# Mutational analysis of a minibinder against a Belliella plasmid stabilization protein

A phenylalanine on a β-strand marks the binding site on the plasmid stabilization system protein from Belliella. Beside it, helices contribute aliphatic side chains bordered by polar and charged ones.

Target sequence: MKPDYTVLFNPSVAQDINKNTEYFLNIVKNEKIKEKFLKSIEKTISNIKSNPFHYQIRYSNIRLIKVKPFQHLLHFWIDQEKLQLKIEGIFHPSQNPRDWEKRINH

Starting minibinder, 82 residues: MTREERETMLRYIAIVEEAIKKRDLKKAKETLKKIAKYMKEHPAVASPDAKSVFQLVVNAANKGDFRLEGLLLPVKLSIPLQ

Folding the sequences together gives this model.
């Protein structure tokens, strides 16, 4: 029997996504790349839900998965007791590590 | 959350998504108000975190900002039974 995990997003993740879509739309000026980024996030969440423990813990209790084909890493942890997948960030590798640290202290 | 509640939320979200694609901010704002009312009437459809993210969508829409898709996606993906 495979548990059905509920996905919860730290509200800061909405800002992560919006910052990246704004970059693709306003700086790269490519709406198709923006749409692909959003679809890739949906696919990434689906992949996590199908096998959440497949991904190694990398720091604290956080696991990472690449938002293919983009370089962005999605940061999440598993609350096994509540059957929840807690999405904490979506960061490009060039972003400030301090943003990651602030989210893990919640 | 019931199946009916889930289907209603997804239907409203799809309307907002389409309105954003068409740059129809008025339709997006009207539908966001329906979602807000539905969340009040149906407490089980959104967690506190999802409600917080939804408020970010509403705030952006009220400022005339079409950058709603990145904010809306977590609300959509938080709906259970998908």
């Amino acid at each position: 029997m495979k548990p059905d995990y509920t996905v919860l997003f730290n509200p800061s993740v909405a800002q992560d996504i919006n910052k990246n879509t704004e970059y693709f739309l306003n700086i790269v000026k490519n709406e198709k790349i923006k749409e692909k980024f959003l679809k890739s996030i949906e696919k990434t969440i689906s992949n996590i839900k199908s096998n959440p423990f497949h991904y190694q813990i990398r720091y604290s209790n956080i696991r990472l998965i690449k938002v293919k084909p983009f370089q962005h890493l999605l940061h999440f942890w598993i609350d096994q007791e509540k059957l929840q997948l807690k999405i904490e960030g979506i960061f490009h590798p060039s972003q400030n590590p301090r943003d990651w640290e602030k989210r893990i202290n919640h | 959350m019931t199946r009916e509640e889930r289907e209603t939320m997804l239907r409203y979200i799809a309307i907002v998504e389409e309105a954003i694609k068409k740059r129809d901010l008025k339709k997006a704002k009207e539908t966001l108000k329906k979602i807000a009312k539905y969340m009040k009437e149906h407490p089980a459809v959104a967690s506190p975190d999802a409600k917080s993210v939804f408020q970010l969508v509403v705030n952006a829409a009220n400022k005339g900002d079409f950058r709603l898709e990145g904010l809306l996606l977590p609300v959509k993906l938080s709906i259970p039974l998908q």

Initially, the binder's fourth helix lays Leu71, Leu73, Pro74 and Leu77 across target Phe9 and its surroundings, while binder Arg67, Glu69 and Lys76 form salt bridges. All structures here are predicted, and each effect on binding is a computational judgement of the modelled interface, not a measurement. Every mutation is made in the binder, on the running best.

## 1. Pro74 to Ala

The Ala74 variant is predicted to bind less tightly than the starting design. Proline rests against target Phe9, Ala14 and Ile17, whereas alanine no longer reaches Ile17 and probably underfills this hydrophobic patch. Binder Asp49 gains contact with target Leu8, but Leu71 and Leu77 lose their packing against target Asn18 and Glu42, respectively.

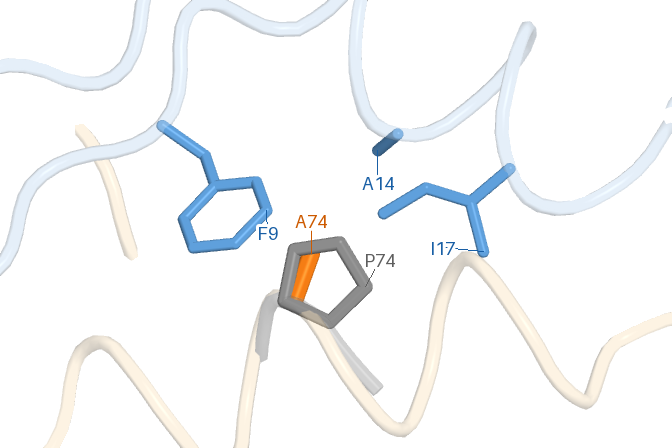
Pro74 to Ala beside target Phe9, Ala14 and Ile17, with the old side chain gray, the new one orange and target residues blue. In every panel, a dashed line is a polar contact in that particular model; some don't hold up in repeat predictions, and the text doesn't count them.

## 2. Asp49 to Phe

The Phe49 mutant is expected to bind far less avidly than the running best. Aspartate, in the third helix, only grazes target Phe9 and Pro11, and the mutant cannot be placed reliably on the target. There may be too little room for an aromatic ring.

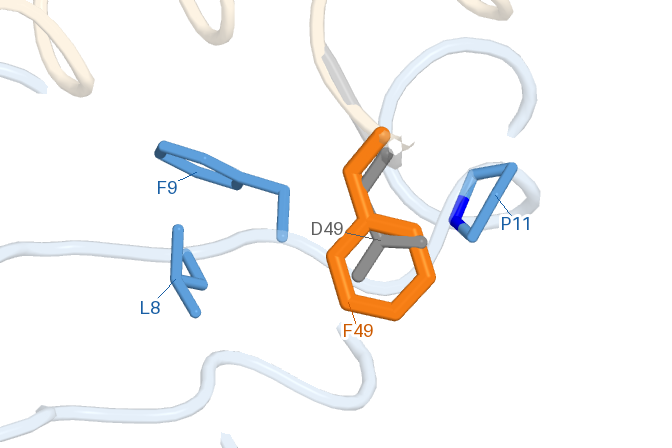
Asp49 to Phe near target Leu8, Phe9 and Pro11.

## 3. Glu69 to Thr

The binder bearing Thr69 is predicted to stick far worse than the running best. Glutamate pairs with target Lys34 and lies against Leu38. No dependable complex emerges with threonine, plausibly because a short, neutral side chain cannot replace that salt bridge.

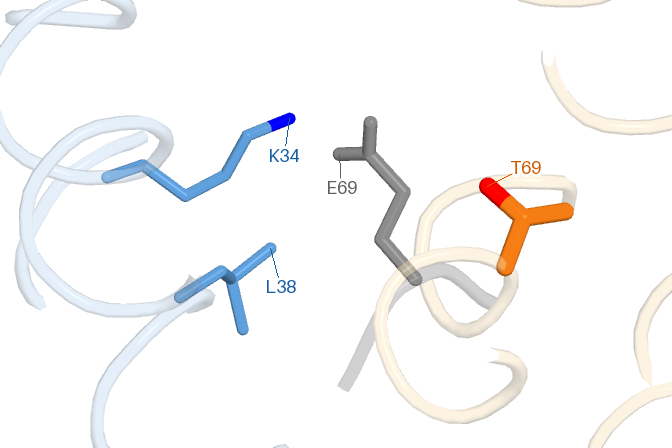
Glu69 to Thr beside target Lys34 and Leu38.

## 4. Glu17 to Gln and Leu68 to Phe

In this double mutant, the modelled interaction is strengthened, and both mutations are carried forward. Binder position 17 makes no stable target contact in either form, and loop residue 68 merely brushes target Asn18 before and after.

Elsewhere, binder Leu56 gains packing against target Gln15 and Leu71 gains a backbone hydrogen bond to target Asn18, while Pro74 loses target Ile17. The benefit may come from a subtle reseating of the binder, but neither mutation can be credited alone.

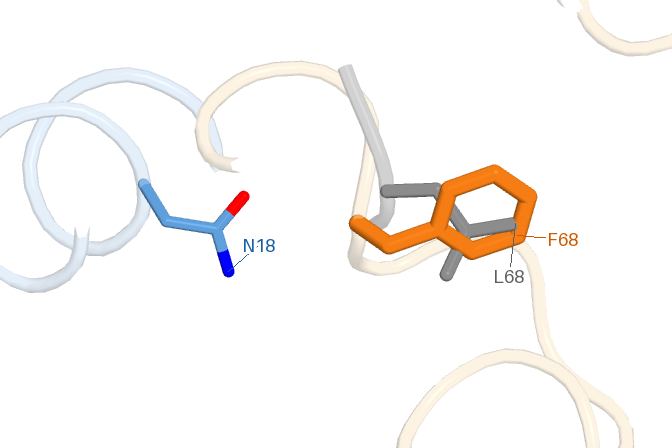
Leu68 to Phe beside target Asn18.

## 5. Lys76 to Phe

The Phe76 variant is computed to bind far less tightly than the running best. Lysine forms a salt bridge with target Glu42, and with phenylalanine the binding geometry becomes uncertain. A nonpolar ring would leave that carboxylate without its partner, which may explain the loss.

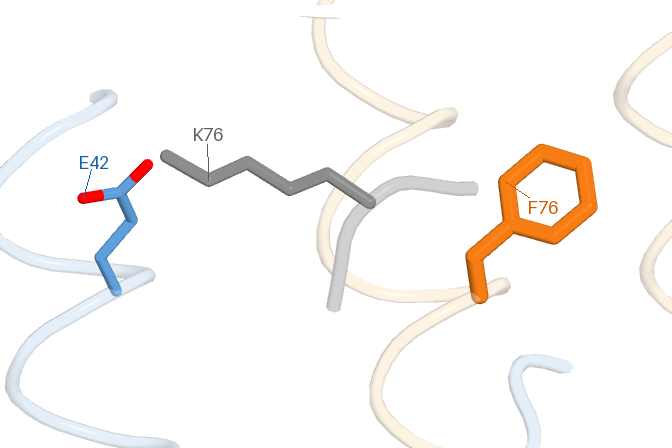
Lys76 to Phe, overlaid on the earlier pose, beside target Glu42.

## 6. Gln82 to Trp

The Trp82 mutant is expected to bind less avidly than the running best. Neither terminal residue engages the target consistently, and the only new contact is between binder Asp49 and target Pro11. The contacts do not explain the decline.

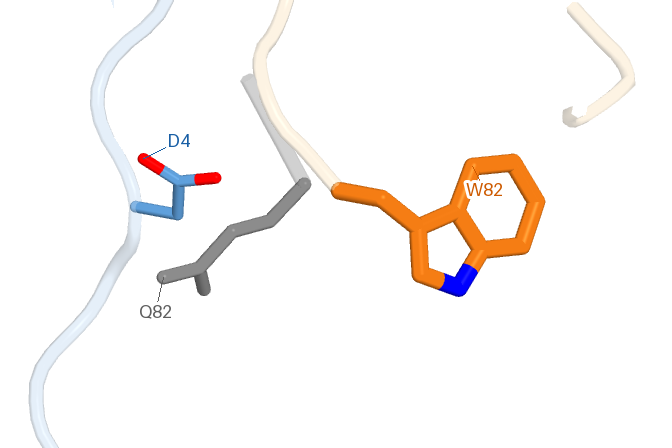
Gln82 to Trp with target Asp4.

## 7. Phe68 to Glu

The binder bearing Glu68 is predicted to hold the target far more weakly than the running best. Although phenylalanine only skims target Asn18, its replacement leaves no convincing bound arrangement. The ring may act indirectly, supporting the loop that leads into the fourth helix.

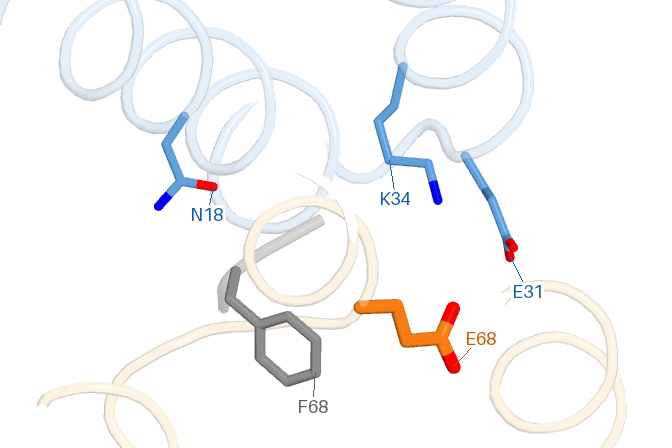
Phe68 to Glu, overlaid on the earlier pose, with target Asn18, Glu31 and Lys34.

## 8. Phe68 to His

In the His68 variant, the computed interaction is greatly weakened. Phenylalanine's marginal contact with target Asn18 again gives way to an unresolved complex. Histidine is aromatic but polar, while the original leucine supported a defined interface, so hydrophobicity seems to matter more here than a ring alone.

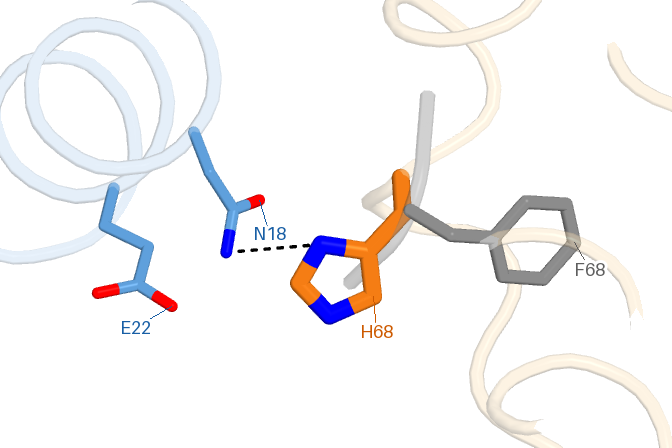
Phe68 to His with target Asn18 and Glu22.

## 9. Gly70 to Arg and Leu81 to Glu

This variant is predicted to bind far less tightly than the running best. Gly70 makes a backbone hydrogen bond to target Asn18, and Leu81 lightly touches target Lys49; the mutant has no trustworthy placement. Arginine may crowd a close approach that glycine permits, although its effect cannot be separated from that of Glu81.

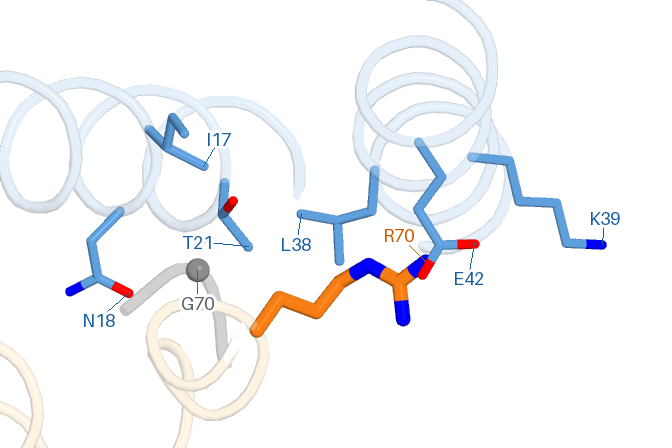
Gly70 to Arg, overlaid on the earlier pose, among target residues including Ile17, Asn18, Thr21 and Leu38.

## 10. Arg67 to Leu

The Leu67 mutant is expected to bind much as the running best does, and it is not retained. Leucine preserves the backbone hydrogen bond to target Asn18 and the packing against Glu22, losing only the salt bridge to that glutamate. This charge pair therefore appears dispensable.

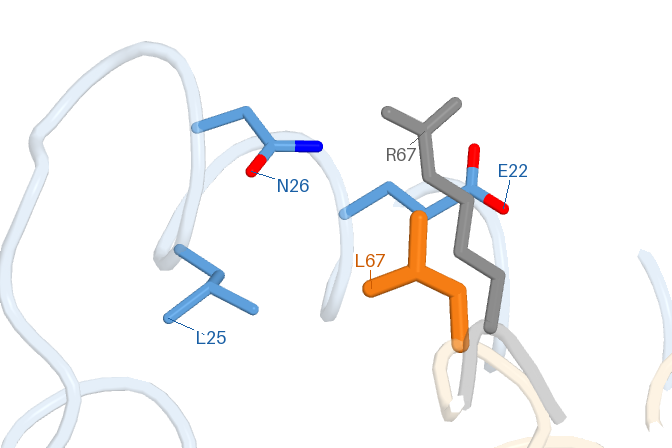
Arg67 to Leu beside target Glu22, Leu25 and Asn26.

## 11. Pro80 to Lys

The binder bearing Lys80 is predicted to stick better and becomes the running best. Proline scarcely reaches target Asp4, whereas lysine lies against target Glu42 and forms a salt bridge with it. Added charge pairing is a likely cause, and removing a proline may also regularize the end of the helix.

Binder Pro74 regains target Ile17, and Leu81 adds a backbone hydrogen bond to target Lys49. In exchange, binder Leu56 and Leu73 lose their packing against target Gln15 and Glu42, respectively, and Ser78 loses a hydrogen bond to the backbone of target Val7.

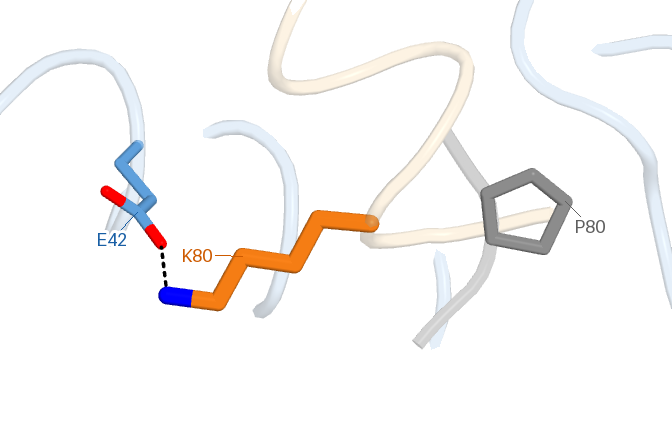
Pro80 to Lys beside target Glu42, with the old binder overlaid on the new pose.

## 12. Glu69 to Leu and Pro74 to Gly

In this double mutant, the predicted interaction is greatly weakened. Glu69 engages target Lys34 and Leu38, and Pro74 covers target Phe9, Ala14 and Ile17; without them, no clear binding mode emerges. Leucine lacks the charge and glycine the packing surface, so either or both could be responsible.

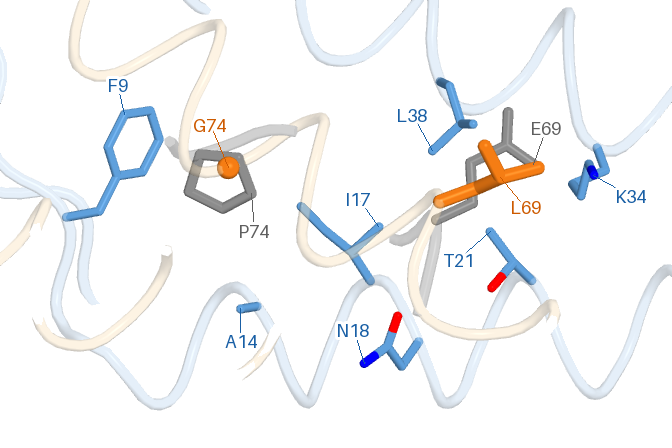
Pro74 to Gly and Glu69 to Leu among target residues including Phe9, Ala14, Ile17, Lys34 and Leu38.

## 13. Phe68 to Leu and Pro74 to Tyr

This variant is computed to bind far less tightly than the running best. Residue 68 still only brushes target Asn18. Tyr74 keeps target Phe9 and Ala14, trades Ile17 for Asn10, Pro11 and Val13, and hydrogen-bonds to the Phe9 backbone.

Binder Leu81 gains target Val7, but Val53 loses target Pro11 and Glu69 loses target Leu38. The bulky tyrosine may win its contacts by displacing other parts of the interface, though the reversion at position 68 could also contribute.

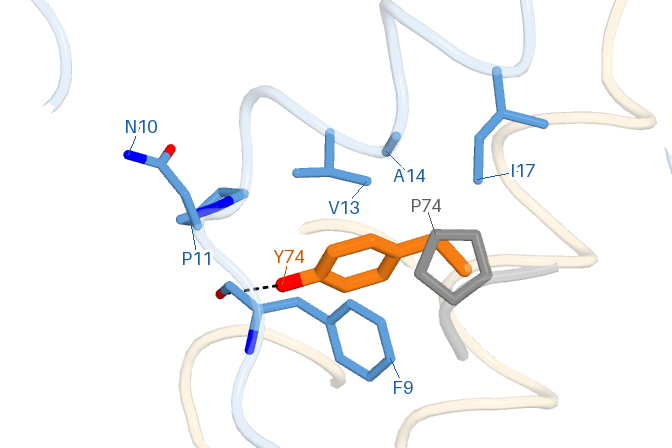
Pro74 to Tyr with target Phe9, Asn10, Pro11, Val13, Ala14 and Ile17.

## 14. Leu56 to Met

The Met56 mutant is expected to bind more avidly than the running best, and it is carried forward. From the third helix, leucine hardly reaches target Gln15, while methionine settles against both Pro11 and Gln15. Its longer, flexible side chain probably spans a gap that branched leucine cannot.

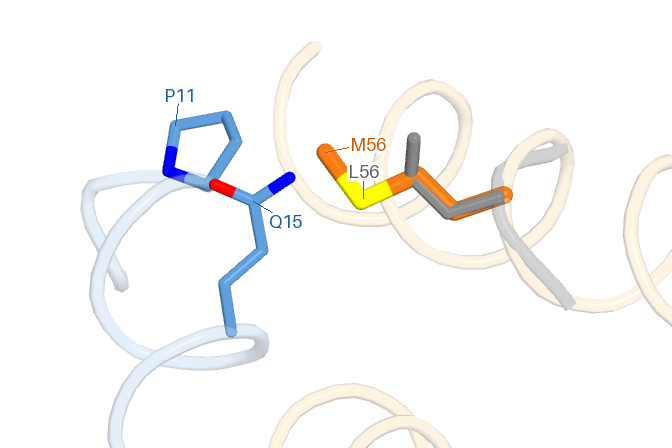
Leu56 to Met beside target Pro11 and Gln15.

## 15. Ser52 to Glu and Leu73 to Phe

The binder bearing both mutations is predicted to stick about as well as the running best, so neither is kept. Glu52 turns serine's glancing contact with target Pro11 into packing. Phe73 retains target Leu38 and Ile41 and adds Ile17, while binder Lys80 packs against target Glu42. The added contacts bring no net predicted gain, although opposing effects could be cancelling.

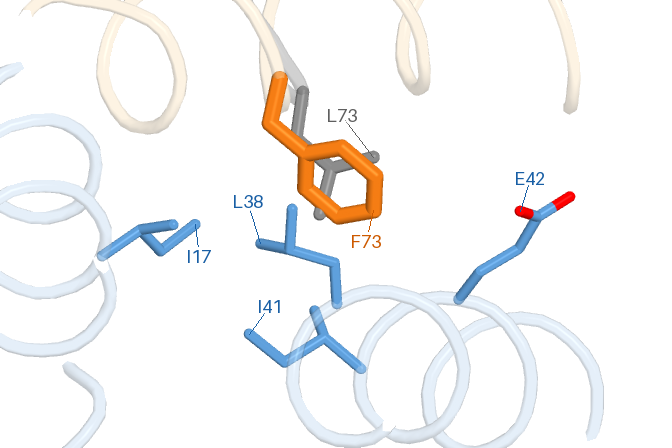
Leu73 to Phe with target Ile17, Leu38, Ile41 and Glu42.

## 16. Leu71 to Asn and Leu73 to Gly

In this variant, the modelled interaction is greatly weakened. Leu71 lies across target Ala14, Gln15 and Asn18, with a backbone hydrogen bond to the last, and Leu73 covers target Leu38 and Ile41. The mutant finds no reliable seat, presumably because so much nonpolar surface disappears at once.

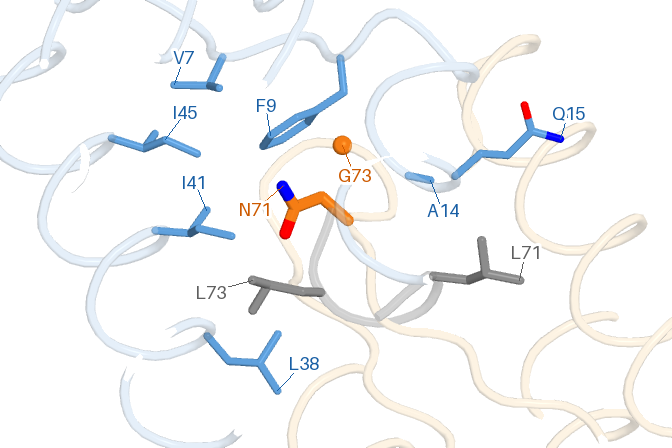
Leu71 to Asn and Leu73 to Gly, overlaid on the earlier pose, among target residues including Ala14, Gln15, Leu38 and Ile41.

## The final design and what the target favors

The best design overall combines Glu17 to Gln, Leu56 to Met, Leu68 to Phe and Pro80 to Lys. Its interface is modelled with confidence, and it is predicted to bind far better than the start.

Final sequence: MTREERETMLRYIAIVQEAIKKRDLKKAKETLKKIAKYMKEHPAVASPDAKSVFQMVVNAANKGDFRFEGLLLPVKLSIKLQ

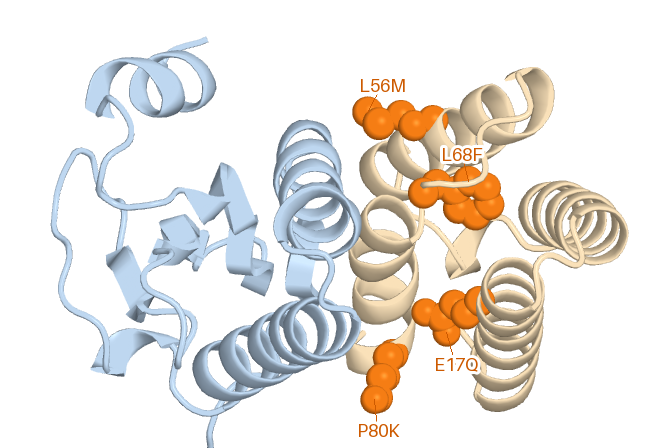
The final complex, with the target pale blue, the binder pale orange and side chains that differ from the start as orange spheres.

The predictions favor a hydrophobic helical face, formed by binder Leu71, Leu73, Pro74 and Leu77, over target Phe9, Ala14, Ile17, Leu38 and Ile41. Around it, they favor an acid at binder position 69 facing target Lys34, and lysines at 76 and 80 facing target Glu42. Binder residues 67, 70 and 71 hold target Asn18 through backbone hydrogen bonds, with a hydrophobic residue preferred at 68. Methionine at 56 extends the packing over target Pro11 and Gln15.

The predictions disfavor shrinking Pro74, making position 68 polar, removing the charges at 69 or 76, and placing large aromatics at 49 or 82. Bulk at 70 or 74 and loss of the leucines at 71 and 73 also look unfavorable, though that evidence comes only from paired mutations.